# Mutating a minibinder against a Comamonadaceae DUF4019 domain-containing protein

Target sequence: MVKRHATLLALACCAAVPAATQAAESWMRAQVEALPAFVRQVLPCGQWTEASRQGTYRVVEANVNEGAGSELYVQWVTDPLQGDPSRVTKTIAFSELNDDHSQYRFESVQCRARGAAIEITVKARYEHDEDDRLRTFNVRVEPGGSYRLGEVGARKRK

Starting minibinder: MKYIEATLEEIKKLFSNPSALEALKELGKPYELDENAVLIGYREIDGYDIFIFKKDGKYYIYIAER

A model of the two together, with the target as the first chain:
Amino acid sequence: MVKRHATLLALACCAAVPAATQAAESWMRAQVEALPAFVRQVLPCGQWTEASRQGTYRVVEANVNEGAGSELYVQWVTDPLQGDPSRVTKTIAFSELNDDHSQYRFESVQCRARGAAIEITVKARYEHDEDDRLRTFNVRVEPGGSYRLGEVGARKRK
Amino acid sequence: MKYIEATLEEIKKLFSNPSALEALKELGKPYELDENAVLIGYREIDGYDIFIFKKDGKYYIYIAER
């Protein structure tokens, strides 16, 4: 009784397929429209290969706190294959920069390939700095998703 | 739809030096993109939304007015 009723409703609820059908206007337009408004920029950088897949990294700079702060992410975007369209397979965030209580505002984000890895240079101002100085961070991201982040010149005290 | 084929170096230059946008708009060649193109870049420059698509190992710039 209940299972037959729910099964029919579940099949009718395959109407969620219309969201995929609405992308039929244009695959490129659908991707543009899916980009969240808080994204300030997306920077393509380098190429990665892992197991049987390959693709491009993209570095995402997001606005937070109504534009007073910035956050950084890196995504692995696959090259499309027959029957397997391009998608994001991994996203990492950088907790050292993406801190709700200690926010940075980025002035520049640059990226360069280093073999299968990428190196990101972020120049940012820290919310709690009284002198409004520009800090420089260097981030190395490996194709497996591990990373190393350091501030240039931060080793003044032990 | 008008797409401009570009190298990754040209894209990085555009993103770091917005004045290059006008030259790219005049030199662009029309290209057809299809369902195998993927959005990998975005930035606003001088009131335009600049989108970067990748297809078959090449990059394509789409310039849209805001």

All structures and binding outcomes here are computed predictions, not laboratory measurements.

## Tyr3→Phe

The binder's Tyr3, in its first strand, grazes target Met28. The predicted verdict is reduced binding. Phe3 packs against Met28, but binder Glu35 loses its hydrogen bond to target Trp27, which may outweigh that contact.

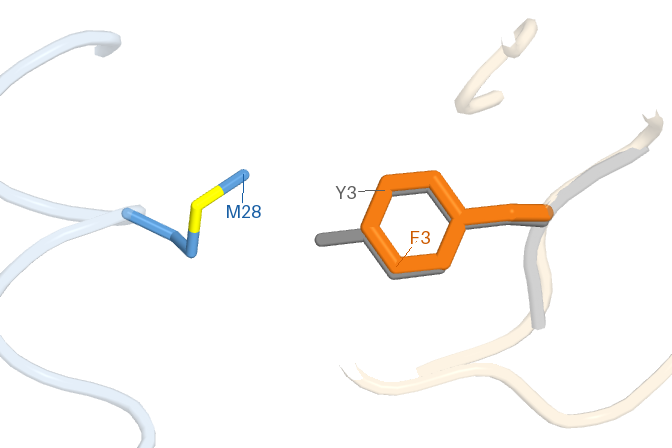
Tyr3→Phe beside Met28, with the old side chain gray, the new one orange and target residues blue. Only one of the repeated predictions is pictured each time, with dashes for its possible hydrogen bonds; the text goes by what most predictions agree on, which may be fewer bonds.

## Tyr3→Arg + Leu8→Ile + Phe53→Trp

Binder Tyr3 and Phe53 meet target Met28, while Leu8 rests on target Pro44. Against the parent sequence, the best design so far, the computed outcome is a large loss. Arg3 finds no steady partner, Ile8 keeps Pro44, and Trp53 reaches both Met28 and target Gln31. These contacts do not explain the drop.

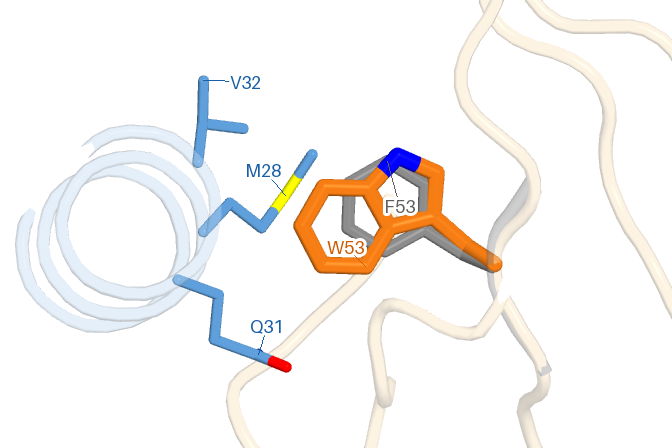
Phe53→Trp with target Met28, Gln31 and Val32.

## Asp34→Ser + Ala37→Leu

In a binder loop, Asp34 brushes target Trp27 and Met28, while Ala37 touches Met28 and makes backbone hydrogen bonds with Trp27 and Gln31. Predicted association is strongly disfavored. No reliable pose emerges; leucine may crowd the loop, though either mutation could be responsible.

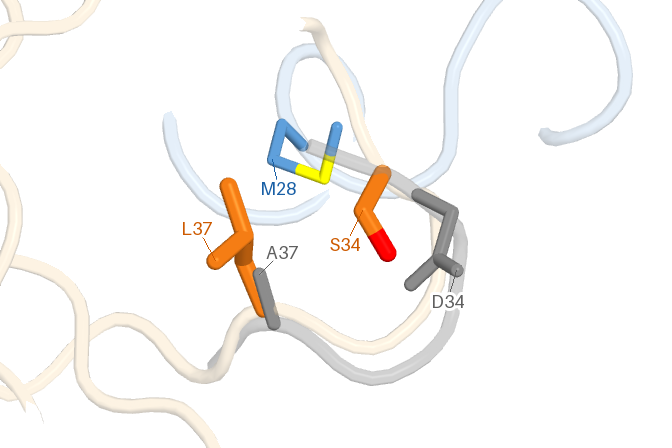
Ala37→Leu + Asp34→Ser near target Met28, overlaid on the parent's pose.

## Phe51→Ile + Phe53→Lys

These phenylalanines in the binder's third strand cover target Val32 and Met28, respectively. The modelled candidate associates far less readily, and its placement is uncertain. Trading the rings for a smaller group and a charge probably leaves this hydrophobic helix face poorly covered.

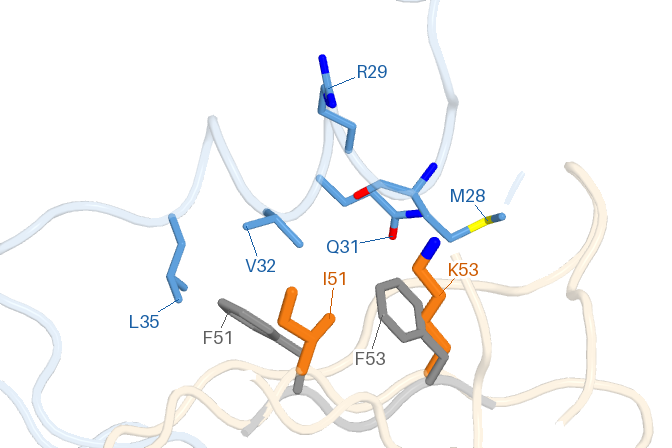
Phe53→Lys + Phe51→Ile on the parent's pose, near target Met28, Gln31 and Val32.

## Glu35→Lys + Tyr42→Ala

Binder Glu35 contacts target Trp27. Binder Tyr42 lies against target Leu35, Arg40 and Val42, pairing backbones with the last. This candidate is expected to bind much worse. It has no dependable pose, plausibly because alanine cannot fill the ring's space, although the charge reversal may contribute.

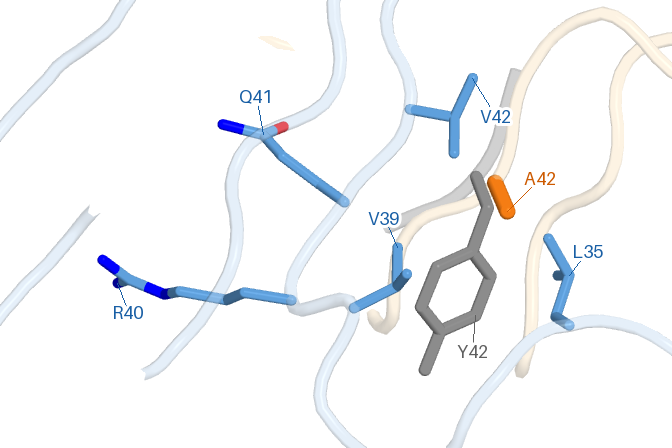
Tyr42→Ala among target Leu35, Arg40 and Val42.

## Lys25→Met + Asn36→Lys + Ala64→Glu

Binder Lys25 and Ala64 have no steady target contacts, and Asn36 just reaches target Pro80. The predicted verdict is greatly improved binding, making this the parent sequence.

Glu64 forms a salt bridge with target Arg29, and Lys36 packs on target Trp27 as binder Glu35 lets go of it. Met25 still lacks a partner. Charge pairing and lysine's long chain against the indole are plausible contributors, but neither is tested alone.

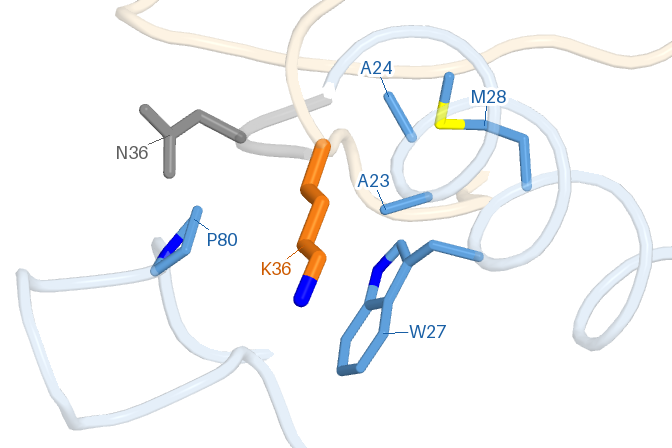
Asn36→Lys with target Trp27, Met28 and Pro80.

## Ile40→Phe

Ile40, in the binder's second strand, sits on target Pro44. The computed outcome relative to the new parent is a large loss. Phe40 touches target Pro44, Thr56, Arg58 and Val77, yet a rigid ring may be too bulky here. More contacts need not mean a better fit.

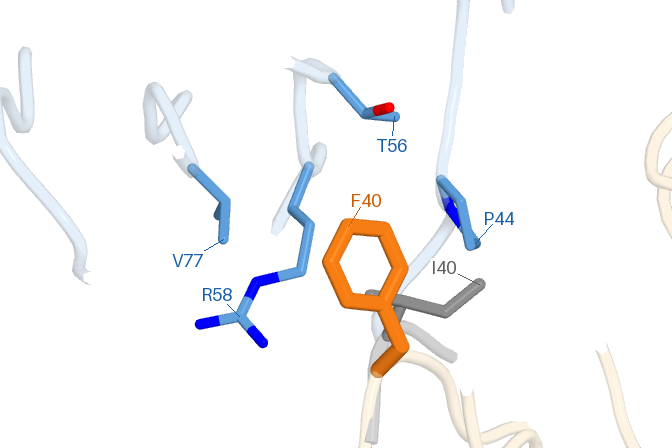
Ile40→Phe among target Pro44, Thr56, Arg58 and Val77.

## Gly41→Ala + Tyr42→Leu + Phe53→Asn

Binder Gly41 skims target Val42 and Pro44, Tyr42 lies along Leu35, Arg40 and Val42, and Phe53 covers Met28 and Val32. Association is predicted to be heavily disfavored, with no trustworthy pose. Lost aromatic packing or crowding by the added methyl could each account for this.

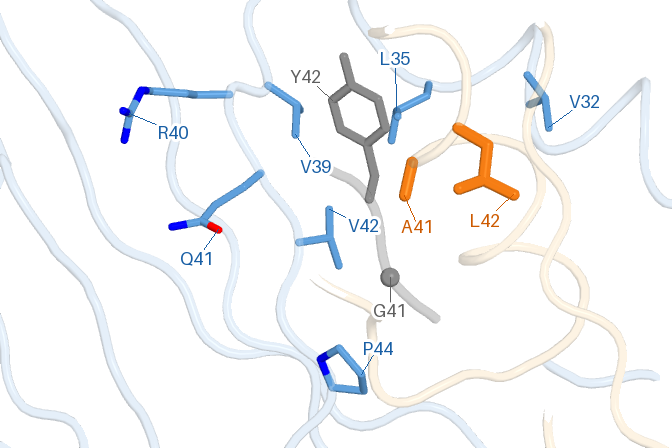
Tyr42→Leu + Gly41→Ala on the parent's pose, near target Leu35, Val42 and Pro44.

## Arg43→Lys

Binder Arg43 packs on target Gln41, close to the like charge of target Arg40. The candidate associates more readily in the model and becomes the parent sequence. Lys43 keeps the Gln41 contact without the close approach to Arg40, so it probably eases repulsion while remaining positive.

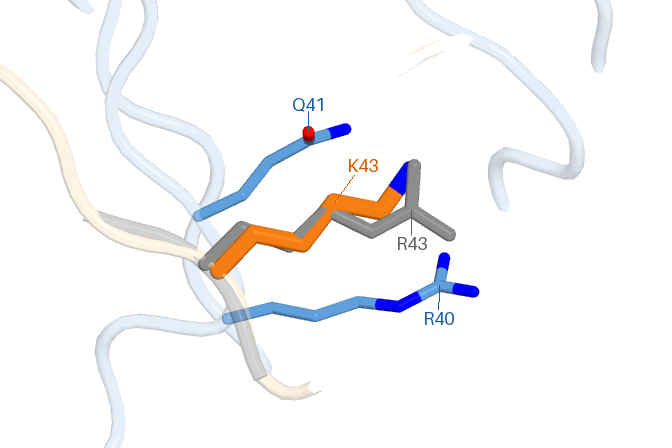
Arg43→Lys beside target Arg40 and Gln41.

## Ile40→Val

Binder Ile40 now touches target Pro44 and Val77. Predicted binding is about the same, so isoleucine stays. Val40 keeps only Pro44, suggesting that a compact branched side chain suffices.

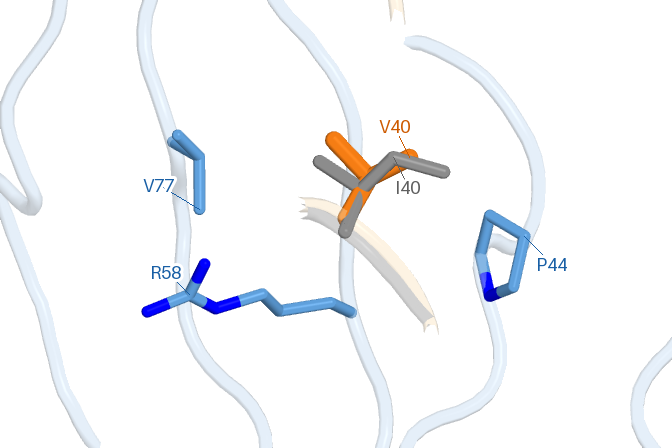
Ile40→Val with target Pro44, Arg58 and Val77.

## Phe15→Leu + Ala37→His

Phe15, on the binder's first helix, rests on target Leu43, while Ala37 hydrogen-bonds through the backbone with target Trp27 and Gln31. The computed verdict is sharply reduced binding. Leu15 loses its partner, His37 keeps only Gln31, and binder Lys36 leaves Trp27. Histidine may displace the loop, though the shorter Leu15 could share the blame.

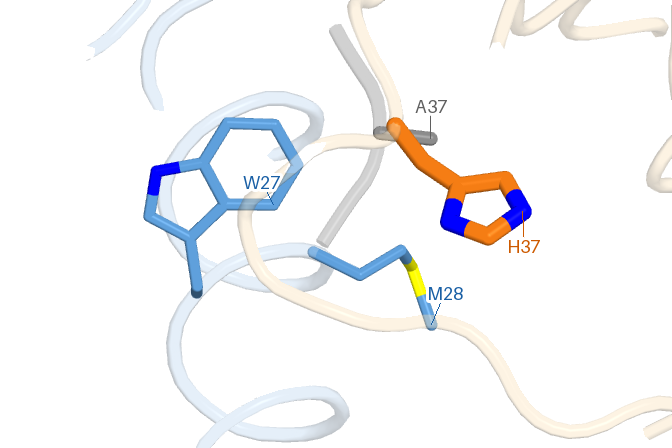
Ala37→His near target Trp27 and Met28.

## Ala37→Ser + Leu39→Met

Besides binder Ala37's bonds to Trp27 and Gln31, Leu39 packs on target Gln31 and makes backbone hydrogen bonds with it and Arg58. The predicted outcome is a large loss, and the complex is not confidently placed. Backbone bonds need precise spacing, which either side chain might disturb.

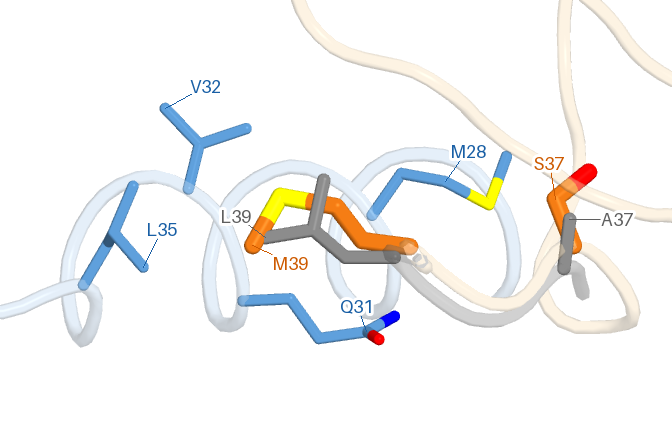
Leu39→Met + Ala37→Ser on the parent's pose, near target Met28, Gln31 and Leu35.

## Phe51→Tyr

Binder Phe51 lies on target Val32. Modelled association is on par with the parent sequence, which is retained. Tyr51 makes the same contact, so the hydroxyl seems tolerated without adding anything.

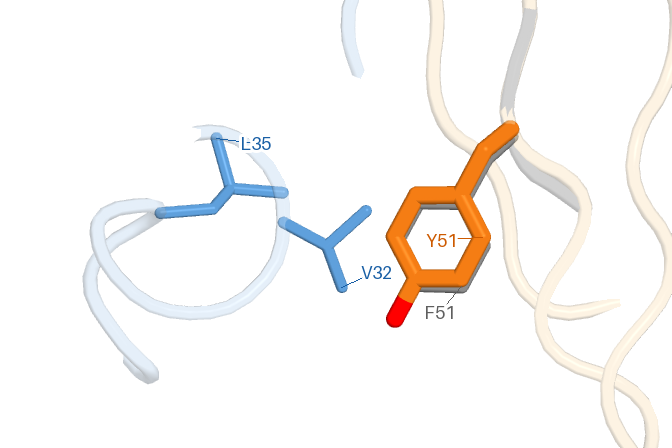
Phe51→Tyr beside target Val32 and Leu35.

## Lys54→Gln

Binder Lys54 hydrogen-bonds to target Thr56 and forms a salt bridge with Asp79. The candidate is predicted to associate far less readily and has no convincing pose. Glutamine can donate hydrogen bonds but is shorter and neutral, which points to the salt bridge as an anchor.

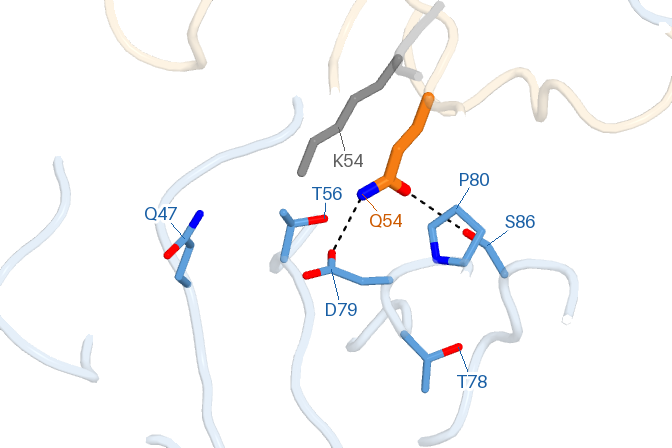
Lys54→Gln near target Thr56 and Asp79.

## Asp34→Ile

Binder Asp34 lightly touches Ala20, Thr21 and Ala24 on the target's helix. The expected binding is much worse. Ile34 packs on target Met28, but binder Lys36 loses Trp27. Aspartate may support a loop shape that other side chains do not.

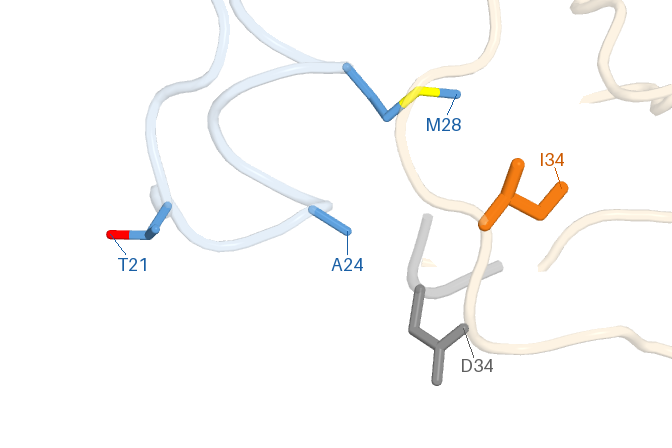
Asp34→Ile with target Thr21, Ala24 and Met28.

## Lys12→His + Phe51→Tyr

Lys12, on the binder's first helix, grazes target Cys111 and Arg112, while Phe51 covers target Val32. The predicted verdict is improved binding, and both mutations enter the parent sequence.

His12 packs on target Leu43 and Cys45 and hydrogen-bonds to the backbones of Pro44 and Cys111. Tyr51 keeps Val32. Since Phe51→Tyr alone was neutral, histidine probably supplies the gain, its ring offering both a packing surface and polar nitrogens.

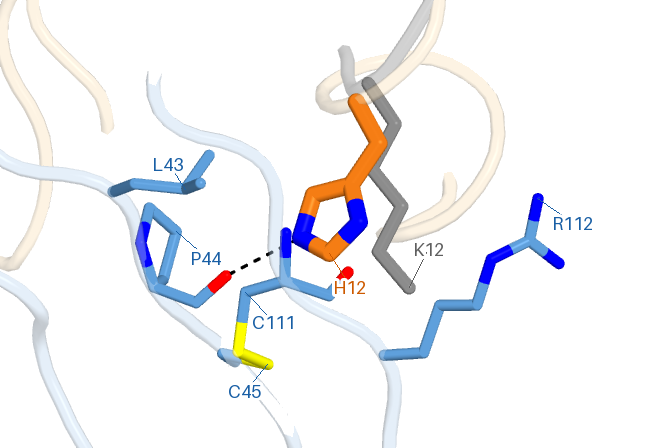
Lys12→His among target Leu43, Pro44, Cys45 and Cys111.

## Ile11→Thr + Phe15→Leu + Asp34→Lys

Binder Ile11 brushes target Pro44, Phe15 rests on Leu43, and Asp34 now packs on Thr21. The computed outcome is a loss. Thr11 and Leu15 keep their contacts, but Lys34 only skims the target helix and binder His12 loses its packing on Leu43 and Cys45. The binder's helix may sit less snugly, though no single mutation can be blamed.

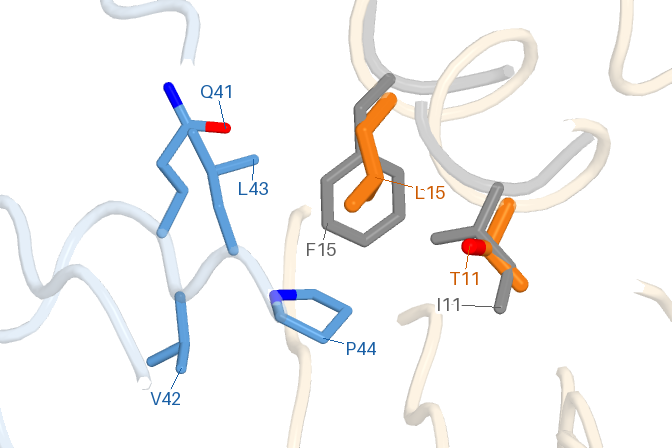
Phe15→Leu + Ile11→Thr near target Leu43 and Pro44.

## Ile4→Val

Ile4, in the binder's first strand, has no steady target contact. Predicted association is disfavored relative to the parent sequence. Val4 has no partner either, but binder Met1 loses its contacts with target Glu25, hinting at an indirect shift of the amino terminus.

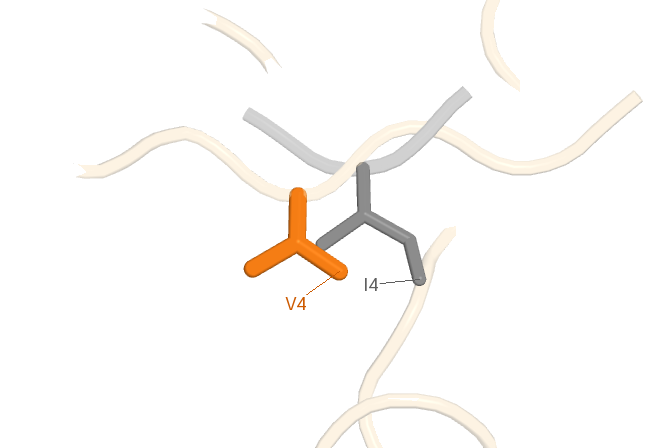
Ile4→Val, with no target residue close enough to draw.

## Ile40→Val

In the current parent, binder Ile40 still touches target Pro44 and Val77. The candidate associates about as readily in the model, and isoleucine stays. Val40 meets target Pro44, Thr56 and Arg58, and binder Lys43 gains a hydrogen bond to Gln41 while Met1 loses one to Glu25. These changes apparently balance.

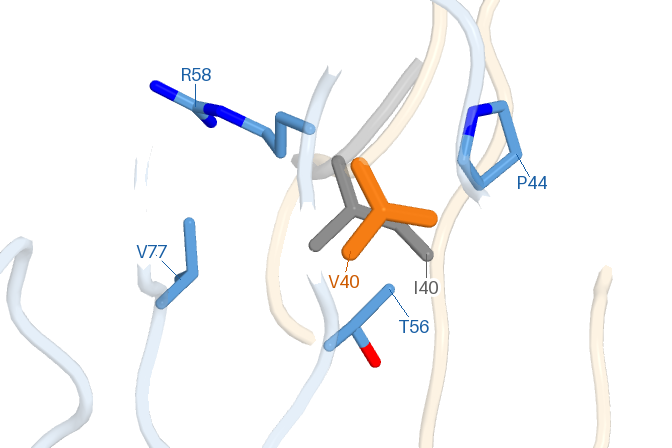
Ile40→Val among target Pro44, Thr56, Arg58 and Val77.

## The resulting design

The best design carries Lys12→His + Lys25→Met + Asn36→Lys + Arg43→Lys + Phe51→Tyr + Ala64→Glu. It is predicted to bind far better than the starting minibinder, with a confidently modelled interface.

Final sequence: MKYIEATLEEIHKLFSNPSALEALMELGKPYELDEKAVLIGYKEIDGYDIYIFKKDGKYYIYIEER

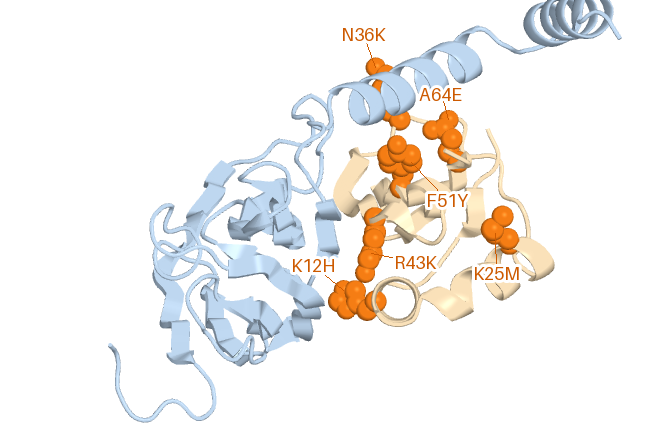
The final complex, with the target pale blue, the binder pale orange and mutated side chains as orange spheres.

## What this target wants

The predictions favor preserving the binder's backbone hydrogen bonds, from Ala37 and Leu39 to target Gln31, Leu39 to Arg58, and Tyr42 to Val42. Around them, they favor aromatic rings: Tyr42 against target Leu35 and Val42, Phe or Tyr51 on Val32, Phe53 on Met28, and Phe15 on Leu43. Target Pro44 suits binder Leu8 and a compact Ile or Val40, with His12 adding packing and hydrogen bonds alongside.

Among charged residues, the models favor binder Lys54 opposite target Asp79, and lysine over arginine at 43, near target Arg40. Glu64 facing target Arg29 and Lys36 on Trp27 belong to the largest predicted gain, although their separate worth is unknown.

The predictions argue against phenylalanine at binder position 40, neutralizing Lys54, and replacing Asp34 with isoleucine. Enlarging Ala37 or removing the interface rings also looks unfavorable, though that evidence comes from combined mutations. Even conservative changes at Tyr3 and Ile4, which hardly meet the target, can cost predicted binding.